# Side-chain swaps in a minibinder against a bacterial SH3 domain-containing protein

The target, a bacterial SH3 domain-containing protein: MKMTKRIAIAMLAIGACVGTNGAYAKSAVDCTKLNTATSGPEDNFRPPASGTVIGAGRAYFYSAPDAQCMTKRTFIVPGDSVTVYKSHGRWYNIMYINGKTGEDFEGWVELGRVRLDGQYGAQ

The starting minibinder, 66 residues long: DERIALDDPYIFVLIRRGGRYLLEAYPGERTRKRFFSDDFDALMREVRDFFPESSEALALLDRLAA

Modelled complex:
């Protein structure tokens, strides 16, 4: 038997936090500078890791590990195999090679879109 | 399909996708060097030319190519 509970509606009272002109200026990310800063000489995965794209829909490449740096033109799809070299926050630096066309893509992809399957040569 | 040859500090990872070859070379503490080719023999020659004086690296590369 299912008991129906009363819905408590919490009124979001936005109190008058007056006196703060804490308008955060929109910070534009310099994607080239960020990529340079996060693409240091050592990989986090040495040897690289193998990964599979997961989730739903297109997984877009980013030119740097920041949400503002989406390329919008290049993507991979669930089931695609990738090679993972670096991690930075919630991002992986990866390589994808399309086995049919031979095209290659390198860039940053959101961590939640890649399942790590293991490291090449791992014990 | 992939192969790896590893003899610290050297790591060579060969990845083949269709008719394209990718080799990732980790030459000790240096930045990873990447090689692409549609021709395996040309790829191996290019990589060997990058390591002309390291007998350890060349021997490891020979194992990868074997």
């Amino acid at each position: 038997m299912k008991m129906t509970k009363r819905i408590a509606i919490a009124m979001l009272a936005i109190g008058a936090c007056v006196g703060t002109n804490g308008a955060y200026a929109k910070s534009a990310v310099d994607c080239t500078k960020l990529n340079t800063a996060t693409s240091g000489p050592e990989d986090n995965f040495r040897p690289p890791a193998s990964g599979t794209v997961i989730g739903a829909g297109r997984a877009y490449f980013y030119s740097a590990p920041d949400a503002q740096c989406m390329t919008k033109r290049t993507f991979i799809v669930p089931g695609d195999s990738v090679t993972v070299y670096k991690s930075h926050g919630r991002w992986y630096n990866i390589m994808y090679i399309n086995g049919k066309t031979g095209e290659d893509f390198e860039g940053w992809v959101e961590l939640g879109r890649v399942r790590l399957d293991g490291q090449y040569g791992a014990q | 399909d992939e192969r790896i040859a590893l003899d610290d500090p050297y790591i060579f990872v060969l990845i083949r996708r269709g008719g394209r070859y990718l080799l990732e070379a980790y030459p000790g503490e240096r930045t990873r060097k990447r090689f692409f080719s549609d021709d395996f023999d040309a790829l191996m020659r290019e990589v060997r030319d990058f390591f002309p004086e390291s007998s350890e690296a060349l021997a490891l590369l020979d194992r990868l190519a074997a």

The binder laid four strands across a site built from target strands and loops. On one side, target P47, P48 and Y120 offered rings to pack against, near the charged D43 and R46. On the other, the target's strands presented Y85, M95 and I97, along with the acidic D104 and E106.

All the structures here, and every gain, loss or tie, were computed estimates rather than measurements. Each variant was made from the best design up to that point, called the working design, and compared with it.

## I4T+I11A

The binder with I4T+I11A was predicted to bind less avidly than the working design. In the binder's first two strands, I4 had rested against target P47, Y120 and G121, and I11 against target R46 and P47. The variant could not be placed reliably, so its contacts were unknown. Both swaps removed hydrophobic surface, a plausible cause, but their effects could not be separated.

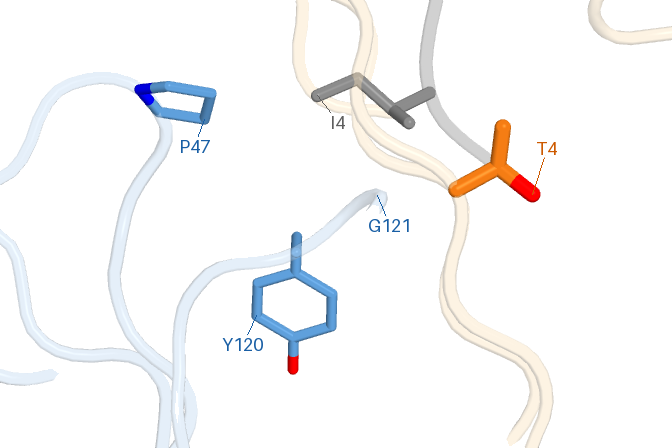
Binder I4T beside target P47, Y120 and G121, with the old side chain in gray, the new one in orange and target residues in blue. These views use one predicted model apiece and draw its polar contacts as dashes; a bond that most other predictions lack is treated as absent in the text.

## R34A

Predicted binding after R34A was weaker. This arginine, in the binder's fourth strand, had packed against target M95 and formed a salt bridge with target E106. Alanine has neither the reach nor the charge for those jobs, which probably explained the loss, although there was no dependable pose to inspect.

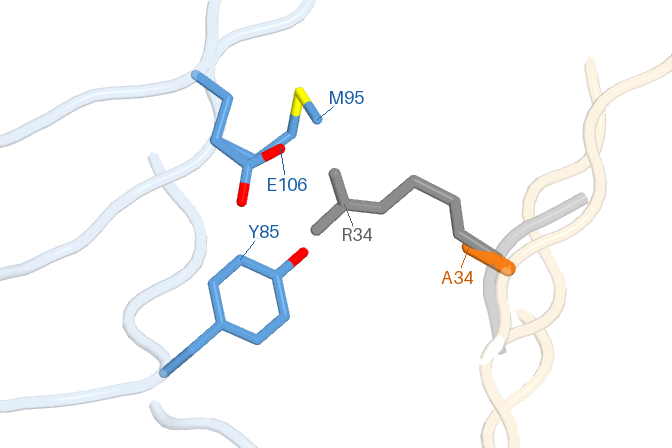
Binder R34A overlaid on the earlier design's pose, with target Y85, M95 and E106.

## T31F

With T31F in place, the binder appeared in the prediction to underperform the working design. T31 sat in a binder loop against target P41. Aromatic rings often stack well on proline, but this variant's position on the target was left uncertain. The loop may have lacked room for so large a side chain.

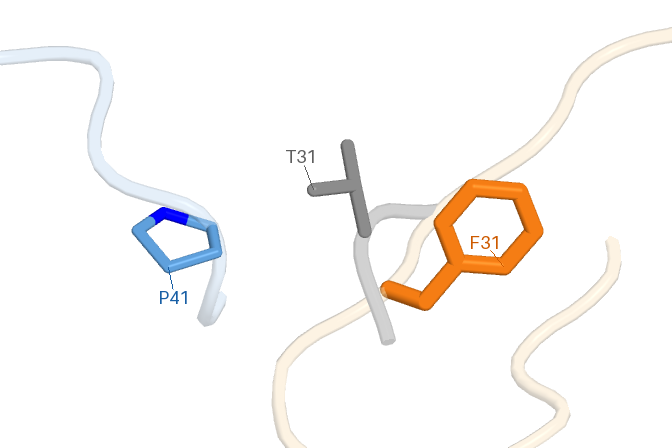
Binder T31F overlaid on the earlier design's pose, next to target P41.

## E24K

Once the binder acquired E24K, the complex was expected to be less stable. The glutamate, in the binder's third strand, had both packed against target Y85 and hydrogen-bonded to it. No trustworthy pose emerged for the variant. Lysine cannot accept a hydrogen bond from a tyrosine hydroxyl, and its charge may have sat poorly on a binder face already carrying R32 and R34.

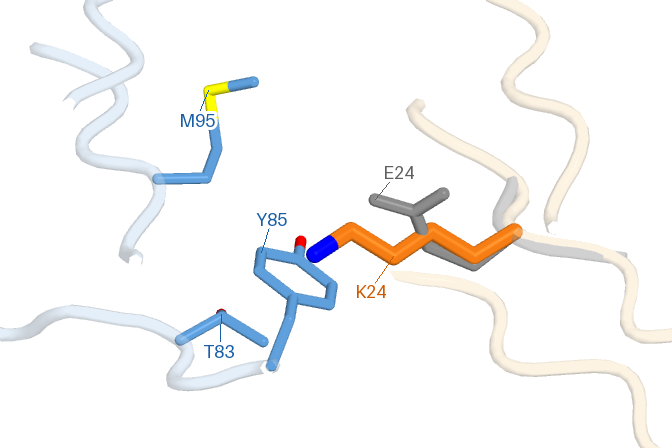
Binder E24K overlaid on the earlier design's pose, with target T83, Y85 and M95.

## I11V

Set against the working design, I11V fell short in predicted binding. Binder I11 had lain against target R46 and P47, and valine kept the branched, nonpolar character while being a carbon shorter. Its contacts could not be established, but the result suggested that this spot needed the full reach of isoleucine.

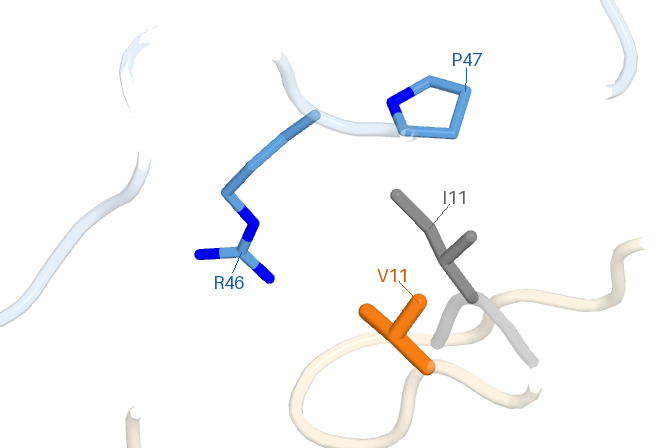
Binder I11V beside target R46 and P47.

## Y26F

The Y26F binder was expected to hold the target less avidly than the working design. In the binder's third strand, Y26 had packed against target R46 and P48 and hydrogen-bonded to target D43. Phenylalanine lacks only the hydroxyl, so losing that bond was the likeliest cause, though the variant gave no reliable pose. The starting sequence remained the working design.

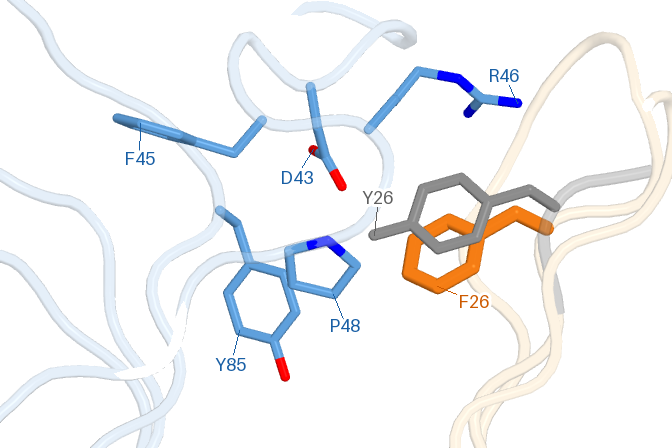
Binder Y26F among target D43, F45, R46, P48 and Y85.

## R17L+F36N

Computed binding after R17L+F36N was about the same. Binder L17 packed against target I97, as the arginine had. Binder F36 had touched target I97 and D104, whereas N36 touched I97 and G102 and hydrogen-bonded to the G102 backbone.

Elsewhere, binder R32 and R34 gained salt bridges to target E106 and D104, respectively. Binder V13 left target P48, binder L22 left target I97, and binder Y26 lost its hydrogen bond to target D43. Gains and losses may have cancelled, and the pair was not kept.

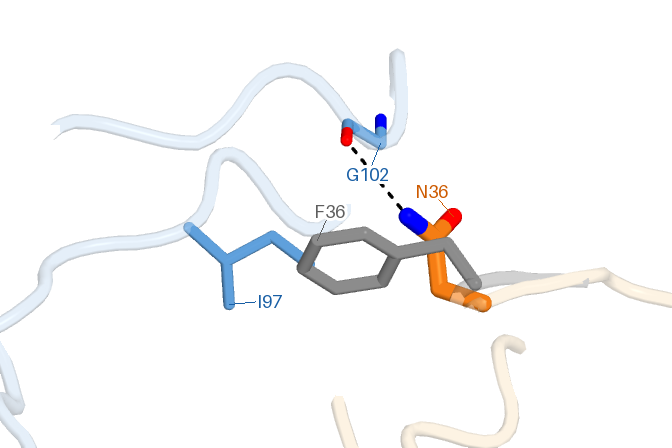
Binder F36N with target I97 and G102, the old binder overlaid on the new pose.

## F36L

With F36L in place, the binder was predicted to outbind the working design. This fourth-strand position moved its packing from target I97 and D104 to target M95, while binder R20 picked up contact with I97. Leucine may have fitted the flexible methionine better than the rigid ring had fitted beside an aspartate. F36L was carried forward.

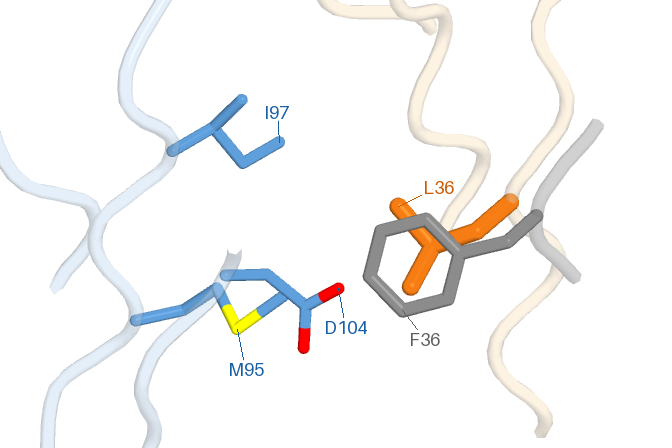
Binder F36L beside target M95, I97 and D104.

## L22Q+R34W

With L22Q+R34W, the modelled complex was far less stable. Binder L22 had covered target I97. Binder R34, by now, had been packing against target Y85 and M95, hydrogen-bonding to Y85 and pairing with E106. The variant had no well-defined pose. A polar amide facing isoleucine and a bulky, neutral ring in place of a salt bridge could each have hurt, and the latter agreed with the R34A result.

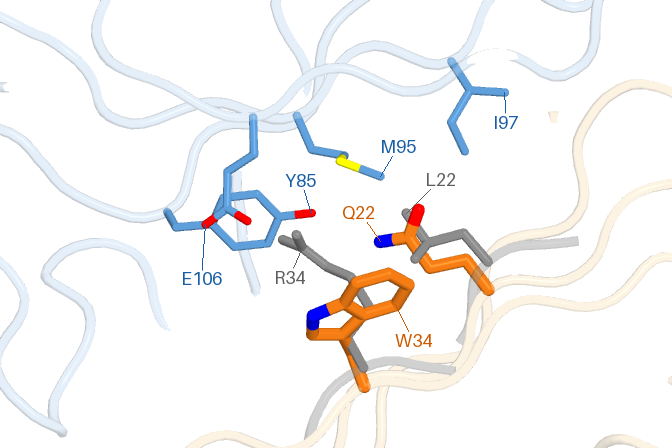
Binder L22Q+R34W overlaid on the earlier design's pose, with target Y85, M95, I97 and E106.

## L22A+E24T

In predicted standing, L22A+E24T roughly matched the working design. Binder A22 still reached target I97 and also touched M95, while binder T24 preserved both the packing and the hydrogen bond with target Y85.

Binder Y26 gained a hydrogen bond to the target F45 backbone, and binder R32 gained one to target N93 plus a salt bridge to E106. In exchange, binder R20 and L36 lost their packing against target I97 and M95, respectively, and binder R34 lost its bond to target Y85. The smaller residues seemed to cover the original jobs, but they were not adopted.

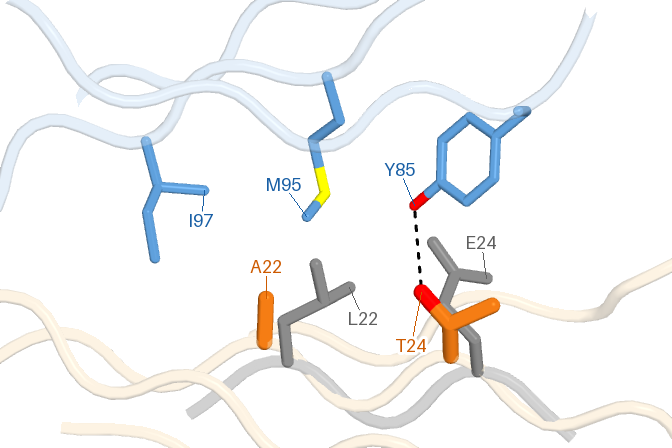
Binder L22A+E24T beside target Y85, M95 and I97.

## I4V+L6R

The binder with I4V+L6R was predicted to bind more avidly than the working design. In its first strand, V4 kept the contacts with target Y120 and G121 but gave up P47. Binder L6 had only grazed target P47, and R6 only grazed R46 and P47. Binder V13 also lost contact with target P48. These contacts did not explain the gain, and neither swap could be credited alone. Both were carried forward.

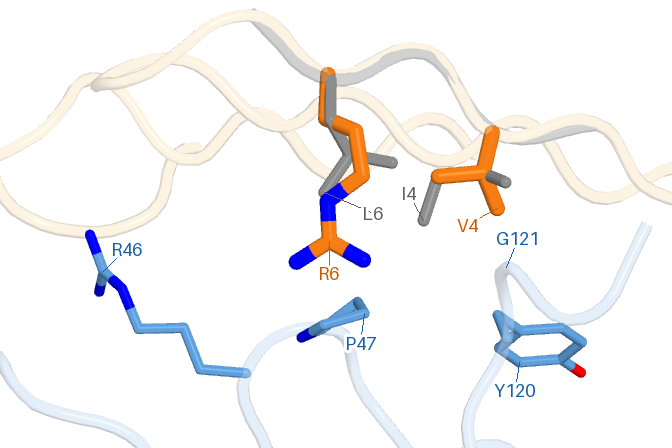
Binder I4V+L6R beside target R46, P47, Y120 and G121.

## G19R

Modelled binding after G19R was stronger. This binder loop position just brushed target G99 both before and after, so no new contact accounted for the improvement. A change in loop flexibility or overall charge was possible, but only a guess. G19R joined the working design.

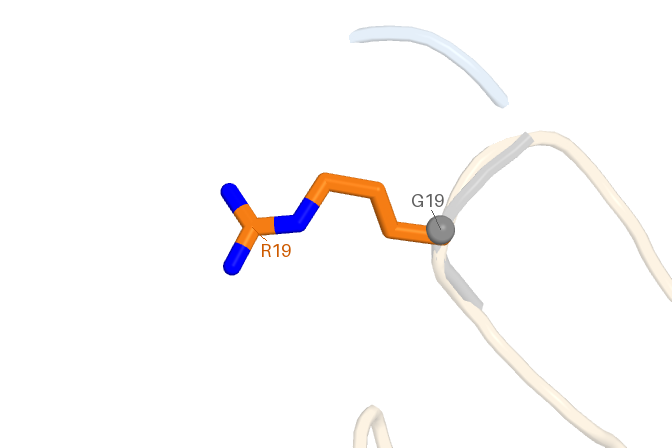
Binder G19R, with no target residue near enough to be drawn.

## E2G+R30G

With E2G+R30G in place, the binder appeared in the model to outbind the working design. Binder E2, in the first strand, had packed against target Y120, which G2 hardly reached. In a binder loop, R30 had made no lasting target contact, and G30 only skimmed target P41. The contacts offered no clear reason for the gain, and both swaps were kept together.

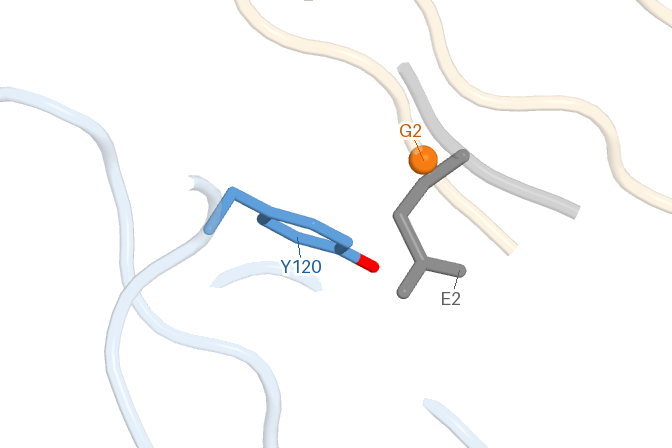
Binder E2G beside target Y120.

## I15G+E24Q

Once the binder took on I15G+E24Q, the complex was predicted to be much less stable. Binder I15, in the second strand, had packed against target Y120, while glycine made no persistent contact. Binder Q24 retained the hydrogen bond and packing with target Y85.

Binder I11 lost target P47, and binder R20 lost both target I97 and its bond to the G102 backbone. Binder R32 and R34 gained salt bridges to target E106 and D104, but R32 also came near the like-charged target K86. Glycine was the likelier culprit, since it removes packing and tends to destabilize strands, but it was never tested alone.

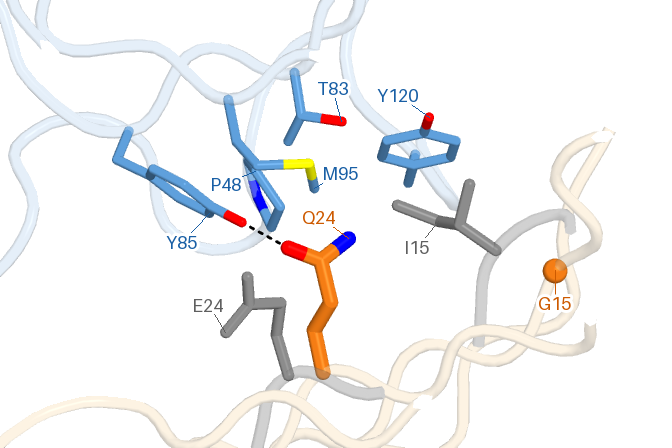
Binder I15G+E24Q with target P48, T83, Y85, M95 and Y120.

## R63E

Compared with the working design, R63E came out about level in predicted binding. The position lay in the binder's second helix, and neither residue made sustained contact with the target, which probably explained why reversing the charge mattered so little. The swap was not retained.

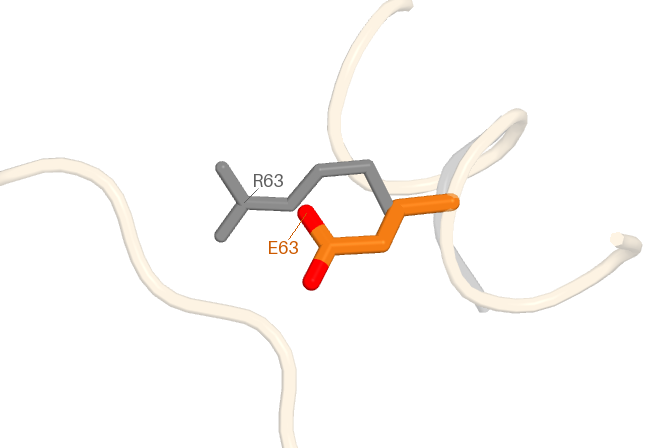
Binder R63E, with no target residue close enough to appear.

## E24L

The E24L binder was expected to bind less avidly than the working design. Leucine still packed against target Y85 but could not hydrogen-bond to it, and binder R34 lost its own bond to that tyrosine. Binder R32 gained packing against target D43, a hydrogen bond to N93 and a salt bridge to E106, apparently without making up the difference. Taken with the threonine variant, this suggested that packing alone was not enough at binder position 24.

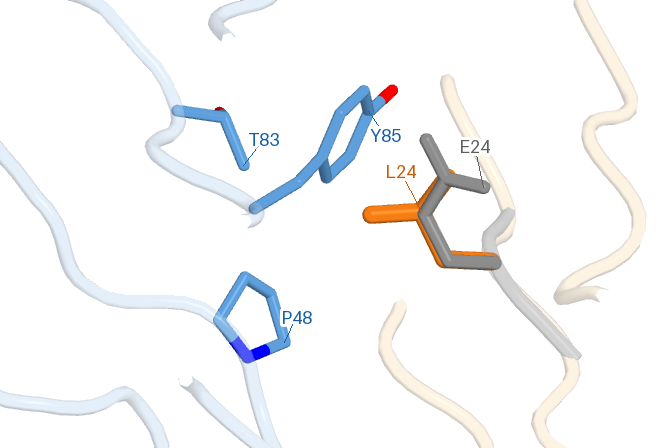
Binder E24L beside target P48, T83 and Y85.

## R17N+R20Y

Predicted binding after R17N+R20Y was far weaker. Binder R17 had lain against target I97 and hydrogen-bonded to Y120. Binder R20 had packed against target I97 and G102 and bonded to the G102 backbone. The variant could not be positioned with confidence. Arginine combines a long nonpolar stem with a hydrogen-bonding tip, and the replacements may have failed to reproduce that geometry, though either could have caused most of the loss.

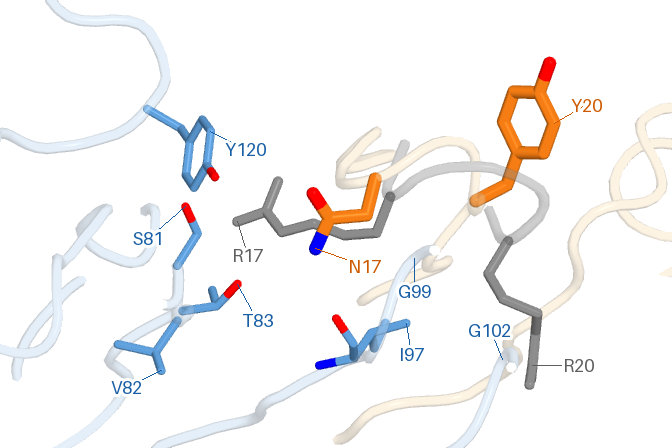
Binder R17N+R20Y overlaid on the earlier design's pose, with target residues including I97, G102 and Y120.

## I11K

With I11K in place, the binder was predicted to underperform the working design by a wide margin. Isoleucine had packed against target R46 and P47, whereas lysine found no stable contact. Binder Y26 also lost its hold on target D43 and R46, although binder R32 gained a salt bridge to target E106. A positive charge facing target R46 probably disrupted the whole patch.

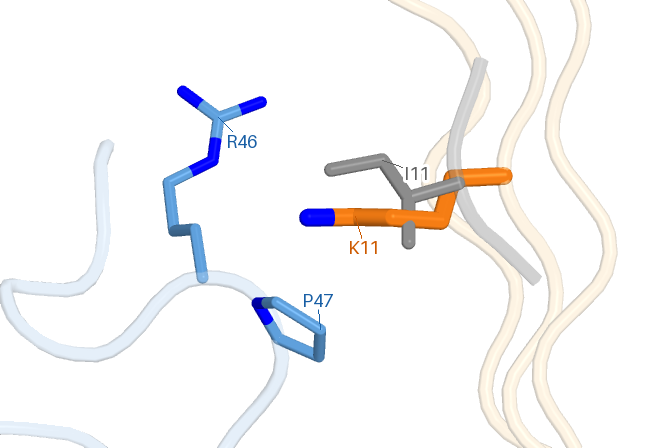
Binder I11K beside target R46 and P47.

## V13S

With V13S, the complex was expected to be less stable. Binder V13, in the second strand, had packed against target Y120, while serine only brushed target P47 and P48. Binder V4 regained target P47, but that apparently did not offset putting a small polar group among nonpolar rings. The swap was dropped.

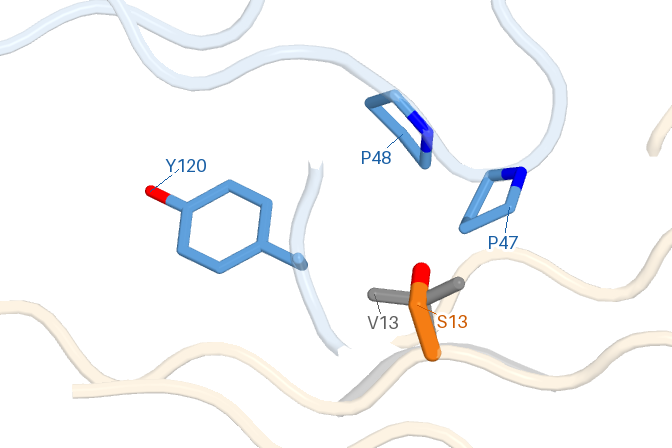
Binder V13S beside target P47, P48 and Y120.

## The resulting design

The best design overall carried E2G+I4V+L6R+G19R+R30G+F36L. It was predicted to bind far better than the starting design, and its interface was modelled with confidence.

Its sequence: DGRVARDDPYIFVLIRRGRRYLLEAYPGEGTRKRFLSDDFDALMREVRDFFPESSEALALLDRLAA

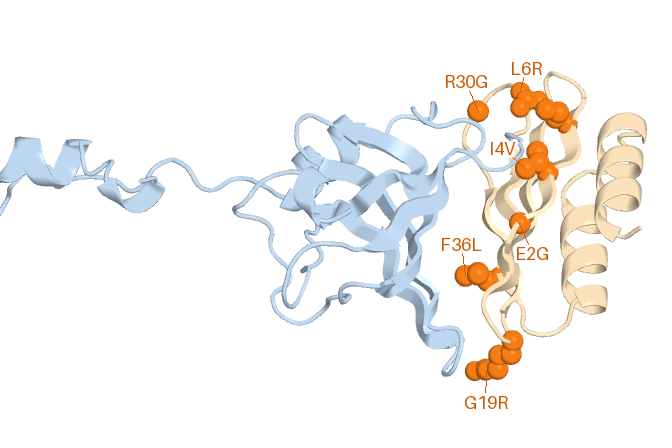
The whole final complex, with the target in pale blue, the binder in pale orange and the side chains that differ from the start as orange spheres.

## What this target wants from a binder

The predictions favored nonpolar side chains over the target's loops, with binder I11 against target R46 and P47, and binder V4, V13 and I15 around target Y120. Binder position 11 was demanding, as even valine fell short. Binder position 26 favored tyrosine, probably for its bond to target D43.

Over the target's strands, the predictions favored side chains that could both pack and hydrogen-bond. These were binder R17 and R20 around target I97, binder R34 across target Y85, M95 and E106, and an acceptor such as glutamate at binder position 24 for target Y85. Binder R32 paired with target D43 but was never varied. Leucine was preferred to phenylalanine at binder position 36, and binder position 22 tolerated alanine when paired with E24T.

The changes to avoid in the binder, by these predictions, were lysine at 11 or 24, serine at 13, leucine at 24, phenylalanine at 26 or 31, loss of R34 and probably glycine at 15. Several predicted gains came from swaps at the edge of the interface that the contacts could not explain, so those positions looked worth exploring with the central contacts left intact.